# Minibinder mutations against a Gti1/Pac2 family protein

The target is a Gti1/Pac2 family-domain-containing protein from Nectriaceae.

Target sequence: MSVSPTYKGYVASTQDALILFEACLTGQLHHISRQLHEDERPSLVVSGNVFVYEQHSSGIVRWTDGIRWGAPEVVNDFHLYRQLVADLDASESDRNLDNWLEMTRSTDAGLFLGALNFPELRKYTISVTVRGISHHLVGYFTLSAALGGELRVPTLDPGLCTLSPREELLSQRFIAPAENGDDVHQNES

Starting binder: MSEEEFAERLRELLGEEKFEEFVRLPRKFLDIIREYPPEKDEIPEEKLEELRKIVEEVGELDNLIAFLVIKDGLEDAVKKYERVKRKKEEEEQ

A model of the two together, with the target as the first chain:
């Protein structure tokens, strides 16, 4: 049986994540029951997919997605990753930045539209403990898809926005997720 | 996508009050960029540090998408200042 994402949309804040954890705990949304297979990744590791899993029952020790990620940045309660893109097109990357800078010089509005010049996939993660069991959320987005699409965040999603996270979730001390086993490392050999 | 559609999506994600605060930070950054374009390599170190501090202040926003809309462009622009400076120093050796 193939895996489907827990949620189609974006997690933009801690409250969004808590709603998704609660939805999984109540059974409105499903936990992922296993790691993604390599052949599933191209269709599942895409902007707008969110995966929530319980560590023990899924057997996922380390979430893997086959993408090279830069070093994580901690933003609020999240670890945030930017896809490393092979630099065969260094001149194109500089040209895109130059276009963005030129747009920002022309109008203040160019700042916002220029964000579409940064197409790299982003991954964000957040983890909680519920009754001594670790739960993890992994989501993916590009800026252009998140800002241009019809997909919503949980706090604006009519099916989810009234869900109240249980007290255990509201009083969380967020834990660092297990180190990703994906291709984050720079090889030294 | 038009500028108005883009701005409306951000207002929806942030709320009006936070959207106005969100716009303030990149305007400070733009004022510095317009005075000291990266290709000129004439930015004073204290102004470059000011740009870095704006990037840090954006990191305190309570919305990952809005954070990245500003941060990626600002951070990459700061890196361009550094690359231009490095290239000039190499050519002068």
């Amino acid at each position: 049986m193939s895996v489907s994402p827990t949620y189609k949309g974006y997690v933009a804040s801690t409250q969004d994540a808590l709603i998704l954890f609660e939805a999984c705990l109540t059974g409105q949304l499903h936990h992922i029951s296993r790691q993604l297979h390599e052949d599933e990744r191209p269709s599942l590791v895409v902007s707008g997919n969110v995966f929530v899993y319980e560590q023990h029952s899924s057997g996922i020790v380390r979430w893997t997605d086959g993408i090279r990620w830069g070093a994580p940045e901690v933003v609020n309660d999240f670890h945030l990753y930017r896809q490393l893109v092979a630099d065969l097109d260094a001149s194109e990357s500089d040209r895109n930045l130059d276009n963005w800078l030129e747009m920002t010089r022309s109008t203040d509005a160019g700042l916002f539209l220029g964000a579409l010049n940064f197409p790299e996939l982003r991954k964000y993660t957040i983890s909680v403990t519920v009754r001594g069991i670790s739960h993890h959320l992994v989501g993916y987005f590009t800026l252009s898809a998140a800002l241009g699409g019809e997909l919503r965040v949980p706090t604006l999603d009519p099916g989810l926005c009234t869900l109240s996270p249980r007290e255990e979730l509201l009083s969380q001390r967020f834990i660092a997720p297990a180190e990703n086993g994906d291709d984050v490392h720079q090889n030294e050999s | 996508m038009s500028e108005e559609e883009f701005a409306e999506r951000l207002r929806e994600l942030l709320g009006e009050e936070k959207f106005e605060e969100f716009v303030r930070l990149p305007r400070k950054f733009l004022d510095i960029i317009r005075e000291y374009p990266p290709e000129k390599d004439e930015i004073p170190e204290e102004k470059l540090e000011e740009l870095r501090k704006i990037v840090e202040e954006v990191g305190e926003l309570d919305n990952l998408i809005a954070f990245l809309v500003i941060k990626d462009g600002l951070e990459d622009a700061v890196k361009k200042y550094e690359r231009v400076k490095r290239k000039k120093e190499e050519e002068e050796q």

All structures and outcomes here are computed, not measured, and real binding may differ.

## 1. Phe6Leu

Phe6Leu should come out ahead of the starting design. In the binder's first helix, leucine keeps phenylalanine's contacts with target Phe112, Leu113 and Leu147, so a smaller aliphatic group may fit this hydrophobic patch better. Binder Glu3 also gains a hydrogen bond to target Thr107. This candidate becomes the template, the design on which further mutations are made.

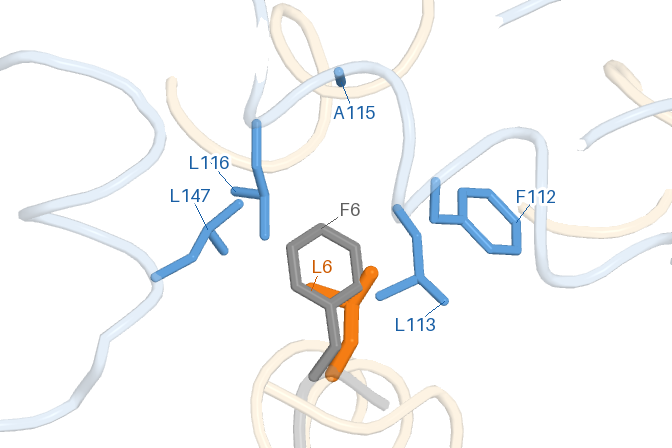
Phe6Leu beside target Phe112, Leu113 and Leu147, with the old side chain gray, the new one orange and target residues blue. Dashes in these pictures mark polar contacts in a single prediction; the text goes by what most predictions agree on, which may be fewer bonds.

## 2. Lys80Leu

Lys80Leu makes for an essentially unchanged binder in the prediction. This fourth-helix position still touches target Leu97 but loses its salt bridge to target Asp98, suggesting that the charge pair is dispensable. The template keeps lysine.

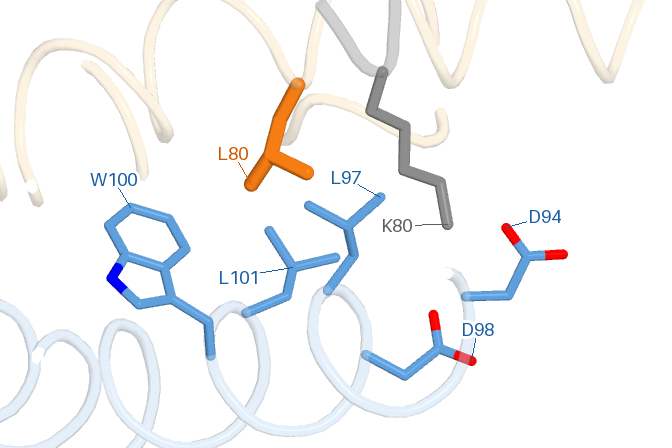
Lys80Leu with target Asp94, Leu97 and Asp98.

## 3. Asp62Asn

Asp62Asn on the target: probable impairment. The loop aspartate only grazes the target, whereas asparagine hydrogen-bonds to target Asn76. However, binder Leu61 loses its backbone hydrogen bond to that same residue, and binder Glu3 loses its bond to target Thr107. The exchange appears unfavorable, and aspartate stays.

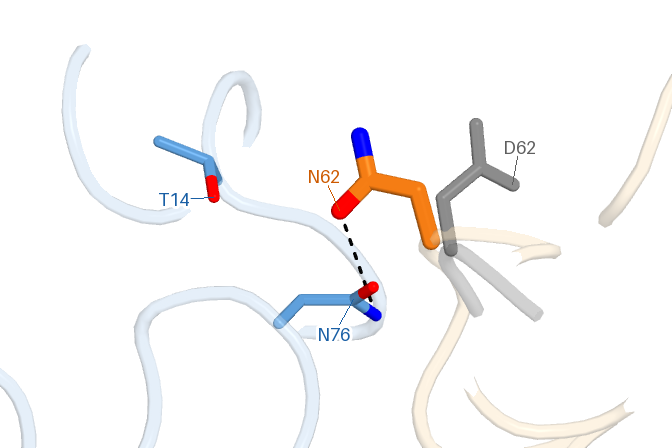
Asp62Asn with target Thr14 and Asn76.

## 4. Glu3Val

The binder with Glu3Val should bind about as avidly as the template. Valine, in the first helix, gives up the hydrogen bond to target Thr107, stays against Ala109 and adds Leu113. Nonpolar contact may offset the lost polar one. The template is unchanged.

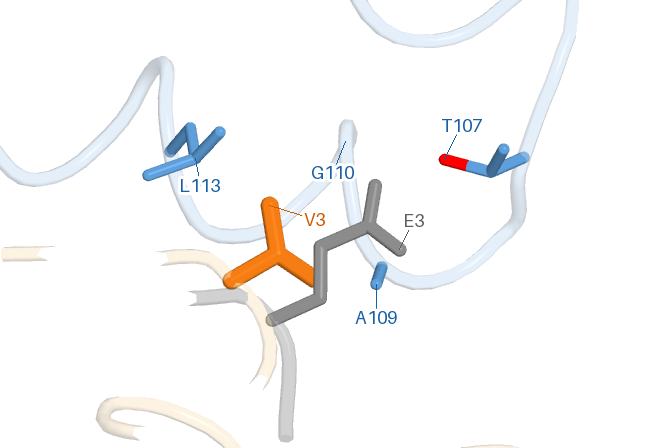
Glu3Val with target Thr107, Ala109 and Leu113.

## 5. Arg9Lys, Leu10Trp and Arg34Trp

If Arg9Lys, Leu10Trp and Arg34Trp are introduced, the predicted verdict is impairment. In the first helix, arginine's hydrogen bonds to the target backbone at Ala146 and Leu151 give way to a lysine bond at Gly149. Binder Trp10 keeps target Phe112 and Leu147 and adds Leu151.

In the second helix, Trp34 rests against target Arg105, forfeiting arginine's salt bridge to Asp108 and backbone bond at Thr104. Lost polar contacts may be the cost, but no mutation is isolated, and none is kept.

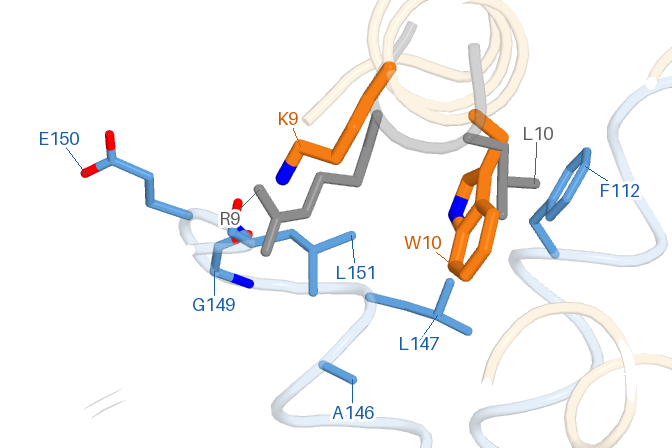
Arg9Lys and Leu10Trp with target Phe112, Ala146, Leu147, Gly149 and Leu151.

## 6. Gly73Leu

Judged against the template, Gly73Leu confers improved predicted binding. Glycine in the fourth helix hardly reaches the target, while leucine settles against target Trp100 and Phe118. It probably fills an empty space beside these aromatic rings, and leucine also favors a helix more than glycine does. The mutation joins the template.

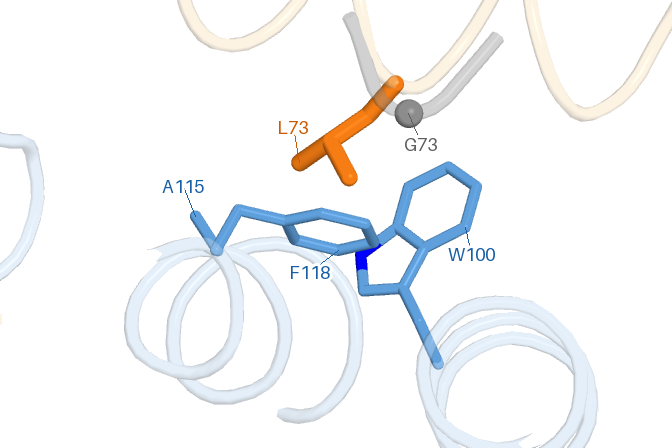
Gly73Leu with target Trp100, Ala115 and Phe118.

## 7. Leu13Lys

Leu13Lys should come out far behind the template, and the prediction finds no reliable placement for this binder. The first-helix leucine has only light contact with largely nonpolar target residues, including Tyr10, Leu147, Leu151 and Val153. A charge may be poorly tolerated there, or may disturb the binder's own fold. Leucine stays.

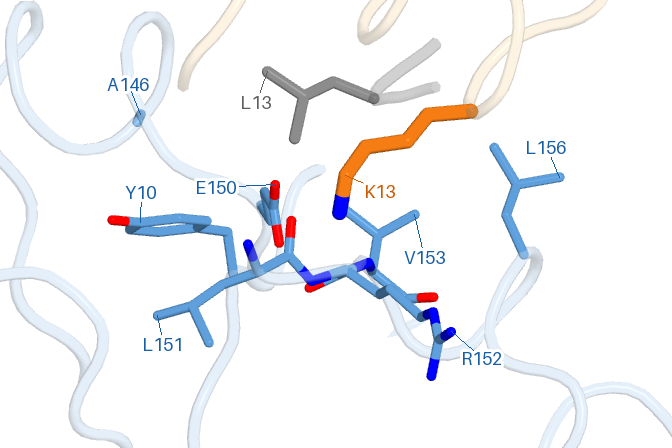
Leu13Lys laid onto the earlier design's pose, with target Tyr10, Leu151, Val153 and Leu156.

## 8. Leu6Tyr, Glu12Asp and Asp62Asn

Leu6Tyr, Glu12Asp and Asp62Asn together make for a worse predicted binder. Tyrosine retains target Leu113 and Leu147 but trades Phe112 for Leu116. Binder position 12 remains marginal, and Asn62 again bonds to target Asn76. Asp62Asn is unfavorable alone and could account for the decline, so the other mutations cannot be judged. The template stands.

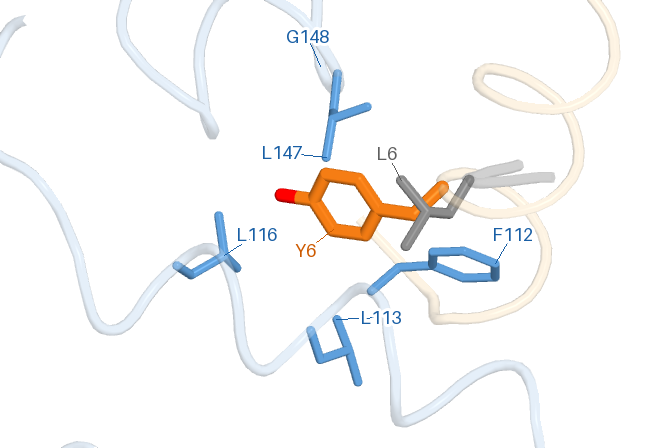
Leu6Tyr with target Phe112, Leu113, Leu116 and Leu147.

## 9. Pro26Leu, Leu64Trp and Val69Lys

Pro26Leu, Leu64Trp and Val69Lys on the target: probable severe impairment, with no trustworthy bound arrangement. In the template, second-helix Pro26 touches target Leu111 and fourth-helix Val69 touches target Ala115. Binder Leu64 makes a backbone hydrogen bond with target Ala12 and nestles among Val75, Phe78 and Tyr124.

Tryptophan may overcrowd that site, and lysine may bury a charge, but the effects cannot be separated. None is carried forward.

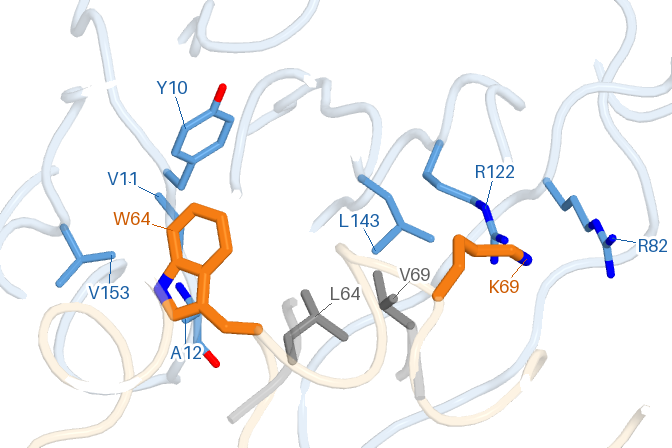
Leu64Trp and Val69Lys laid onto the earlier design's pose, with target Tyr10, Ala12, Arg122 and Leu143.

## 10. Asn63Asp

The binder with Asn63Asp should bind less avidly than the template. Either loop residue merely brushes target Ala12, so local contacts do not explain this. Elsewhere, binder Arg9 loses its backbone bonds at target Ala146 and Leu151 and its contact with Leu147, hinting at an indirect effect. Asparagine stays.

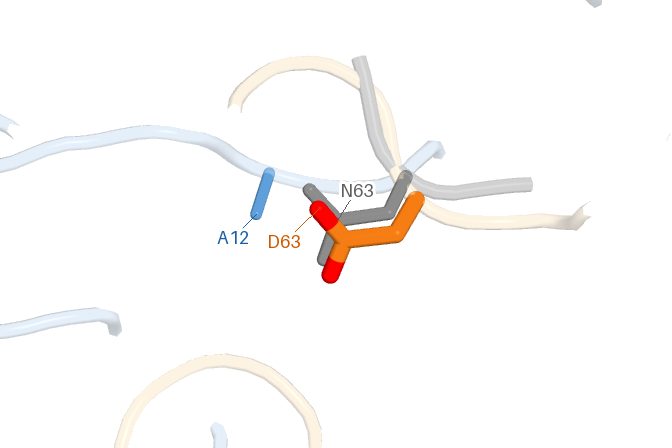
Asn63Asp with target Ala12.

## 11. Ile65Pro

If Ile65Pro is introduced, the expected verdict is impairment. Proline keeps isoleucine's contact with target Ala12 and adds Phe78 and Leu80, while binder Arg9 loses its hold on target Gly149 and Glu150. Proline's rigid ring may alter the start of the fourth helix enough to outweigh the added contact. The template keeps isoleucine.

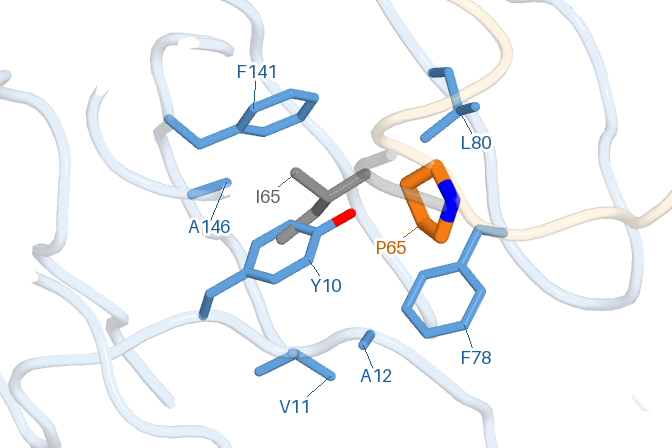
Ile65Pro with target Ala12, Phe78 and Leu80.

## 12. Ala77Ser

Compared with the template, Ala77Ser confers diminished predicted binding. Both residues sit lightly beside target Leu97 and Trp100, but at the start of the same helix binder Leu64 loses target Val75, Phe78 and Tyr124. Serine is more polar and less helix-favoring, which might unsettle the helix's fit. Alanine stays.

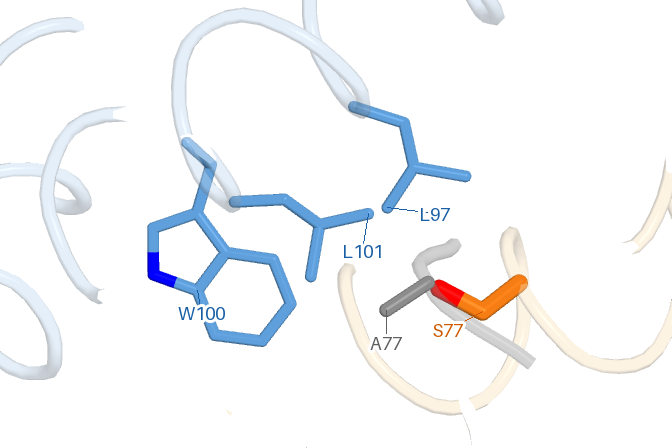
Ala77Ser with target Leu97, Trp100 and Leu101.

## 13. Leu6Glu

Leu6Glu should come out behind the template. Glutamate keeps contact with target Phe112, Leu113 and Leu147 and adds hydrogen bonds to the backbone of Leu113 and Gly114. These probably fail to repay the cost of placing a charge in a hydrophobic patch. Leucine is retained.

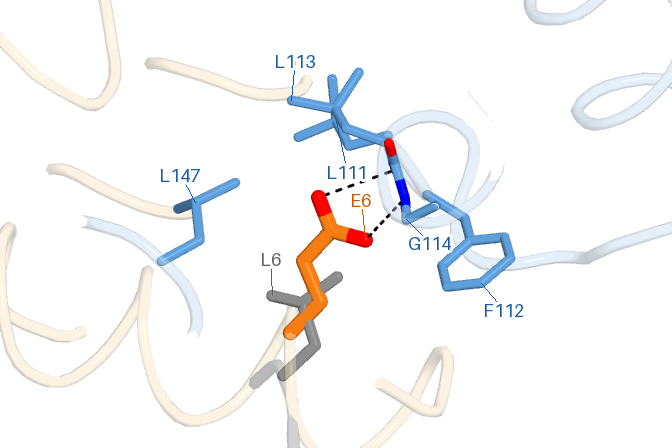
Leu6Glu with target Phe112, Leu113, Gly114 and Leu147.

## 14. Pro26Met

Pro26Met makes for a better predicted binder. Proline touches target Leu111, and the longer, flexible methionine also reaches Trp100, plausibly extending the hydrophobic interface while easing the second helix. The gain comes even though binder Arg34 and Glu39 lose their salt bridges to target Asp108 and Arg105, respectively. Methionine enters the template.

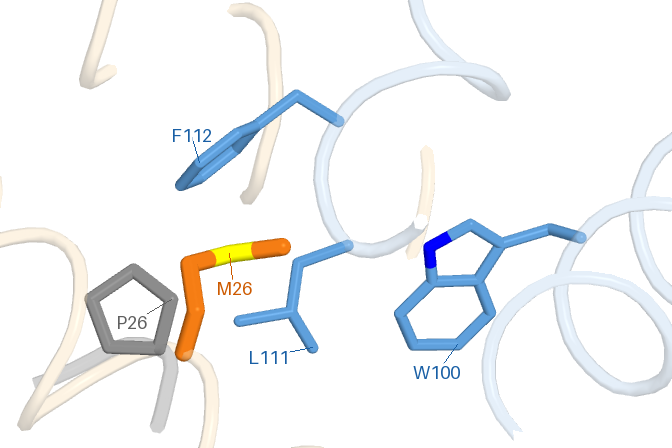
Pro26Met with target Trp100, Leu111 and Phe112.

## 15. Leu6Tyr, Arg27Leu and Lys71Tyr

Leu6Tyr, Arg27Leu and Lys71Tyr on the target: probable wash. Binder Tyr6 again leaves target Phe112, this time adding Gly114 and Gly148. Second-helix Leu27 gives up the salt bridge to target Asp108, and fourth-helix Tyr71 replaces a salt bridge to target Glu73 with a hydrogen bond. The mutations may each be tolerated or may cancel out. The template is unchanged.

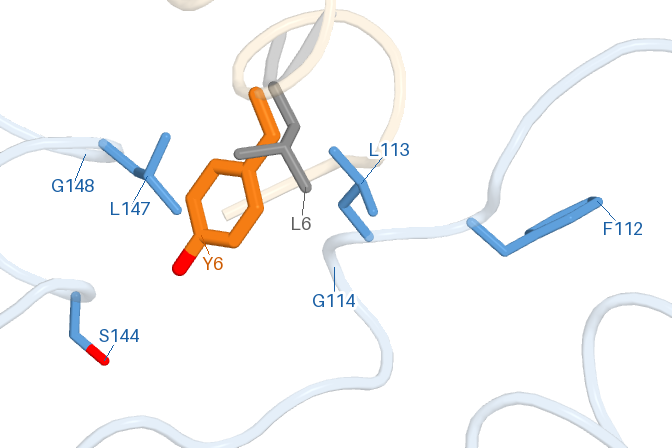
Leu6Tyr with target Phe112, Leu113, Gly114, Leu147 and Gly148.

## 16. Asp62Tyr

The binder with Asp62Tyr should bind far less avidly than the template. In the current template, this loop aspartate lies against target Ser13 and hydrogen-bonds to Thr14 and Asn76. Tyrosine only skims Asn76, the binder shifts position, and its Gly59 loses a backbone bond to that residue. Since asparagine is also unfavorable, both small size and negative charge may matter. Aspartate stays.

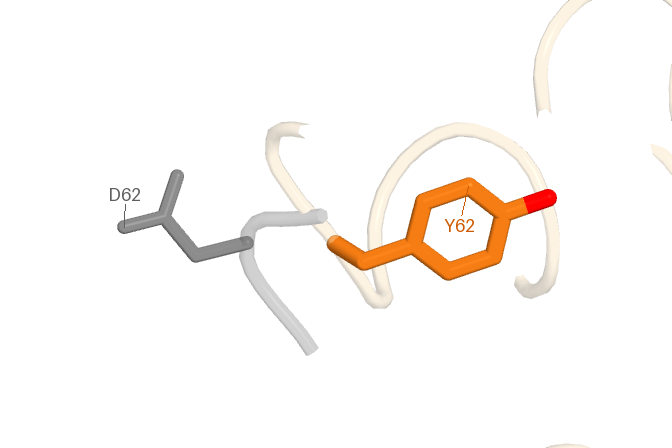
Asp62Tyr with the old binder laid onto the new pose and no target residue close enough to be drawn.

## 17. Arg27Lys

If Arg27Lys is introduced, the predicted verdict is essentially no change. Lysine preserves the salt bridge to target Asp108 and adds contact with Leu111, so either positive side chain seems to serve. The template keeps arginine.

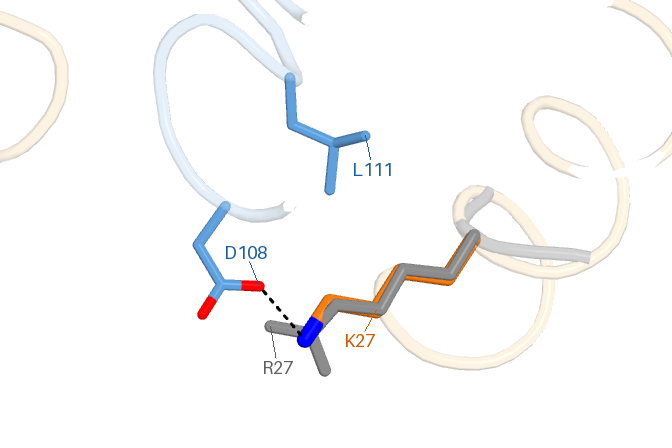
Arg27Lys with target Asp108 and Leu111.

## 18. Glu21Lys, Leu30Glu and Leu68Val

Judged against the template, Glu21Lys, Leu30Glu and Leu68Val confer improved predicted binding. In the second helix, position 21 has no stable target contact before or after, while Glu30 keeps target Trp100 and Thr104 and adds Leu111. In the fourth helix, Val68 retains leucine's contacts with target Leu80, Arg122, Phe141 and Leu143.

Binder Ile65 now reaches target Phe141, perhaps because valine leaves room, and binder Arg34 bonds to the backbone of target Leu101. No mutation can be credited alone, and all three are kept.

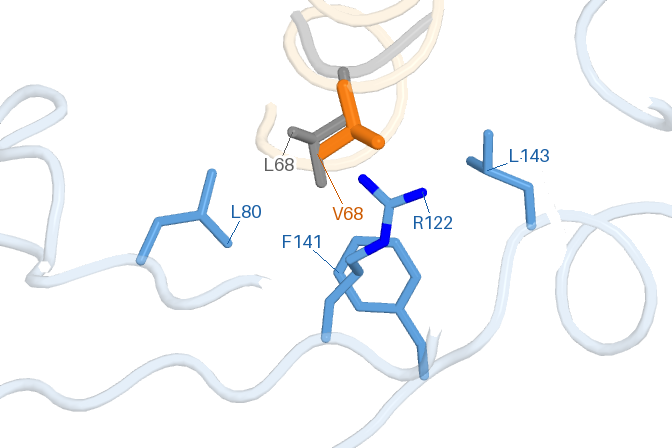
Leu68Val with target Leu80, Arg122, Phe141 and Leu143.

## The final design and what the target favors

The best design overall carries Phe6Leu, Glu21Lys, Pro26Met, Leu30Glu, Leu68Val and Gly73Leu. It is predicted to bind far better than the starting design, with a confidently modelled interface.

Final binder: MSEEELAERLRELLGEEKFEKFVRLMRKFEDIIREYPPEKDEIPEEKLEELRKIVEEVGELDNLIAFVVIKDLLEDAVKKYERVKRKKEEEEQ

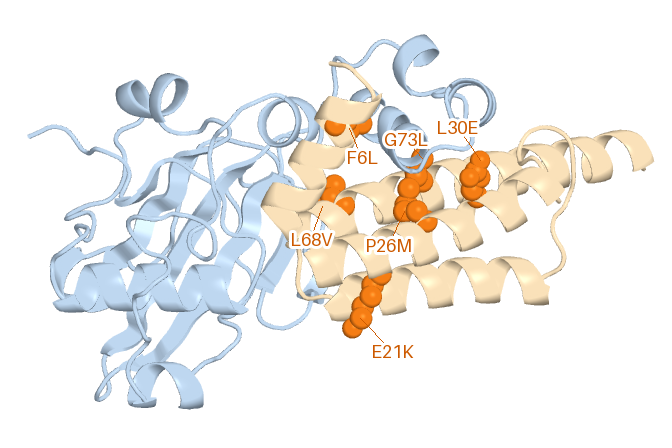
The final complex, with the target pale blue, the binder pale orange and side chains that differ from the start as orange spheres.

The predictions favor nonpolar side chains on the target's hydrophobic patches. Binder position 6 does best with leucine against target Phe112, Leu113 and Leu147. Methionine at 26 and leucine at 73 both reach target Trp100, with Leu111 and Phe118 as their respective neighbors. Binder Leu64 and Val68 cover the target's strand surface around Val75, Phe78, Leu80 and Phe141, though neither position is tested alone.

Among polar residues, the predictions favor keeping binder Asp62 by target Thr14 and Asn76. Binder Arg9 bonds to the target backbone at Ala146, Gly149 and Leu151, and several unfavorable candidates loosen that grip. Binder Asp72 pairs with target Arg82 and Arg122 but is untested, while the salt bridges from binder positions 27, 71 and 80 appear less critical.

The predictions argue against glutamate at binder position 6, lysine at 13, asparagine or tyrosine at 62, aspartate at 63, proline at 65 and serine at 77. They favor filling hydrophobic gaps over adding hydrogen bonds that bury a charge or displace existing contacts.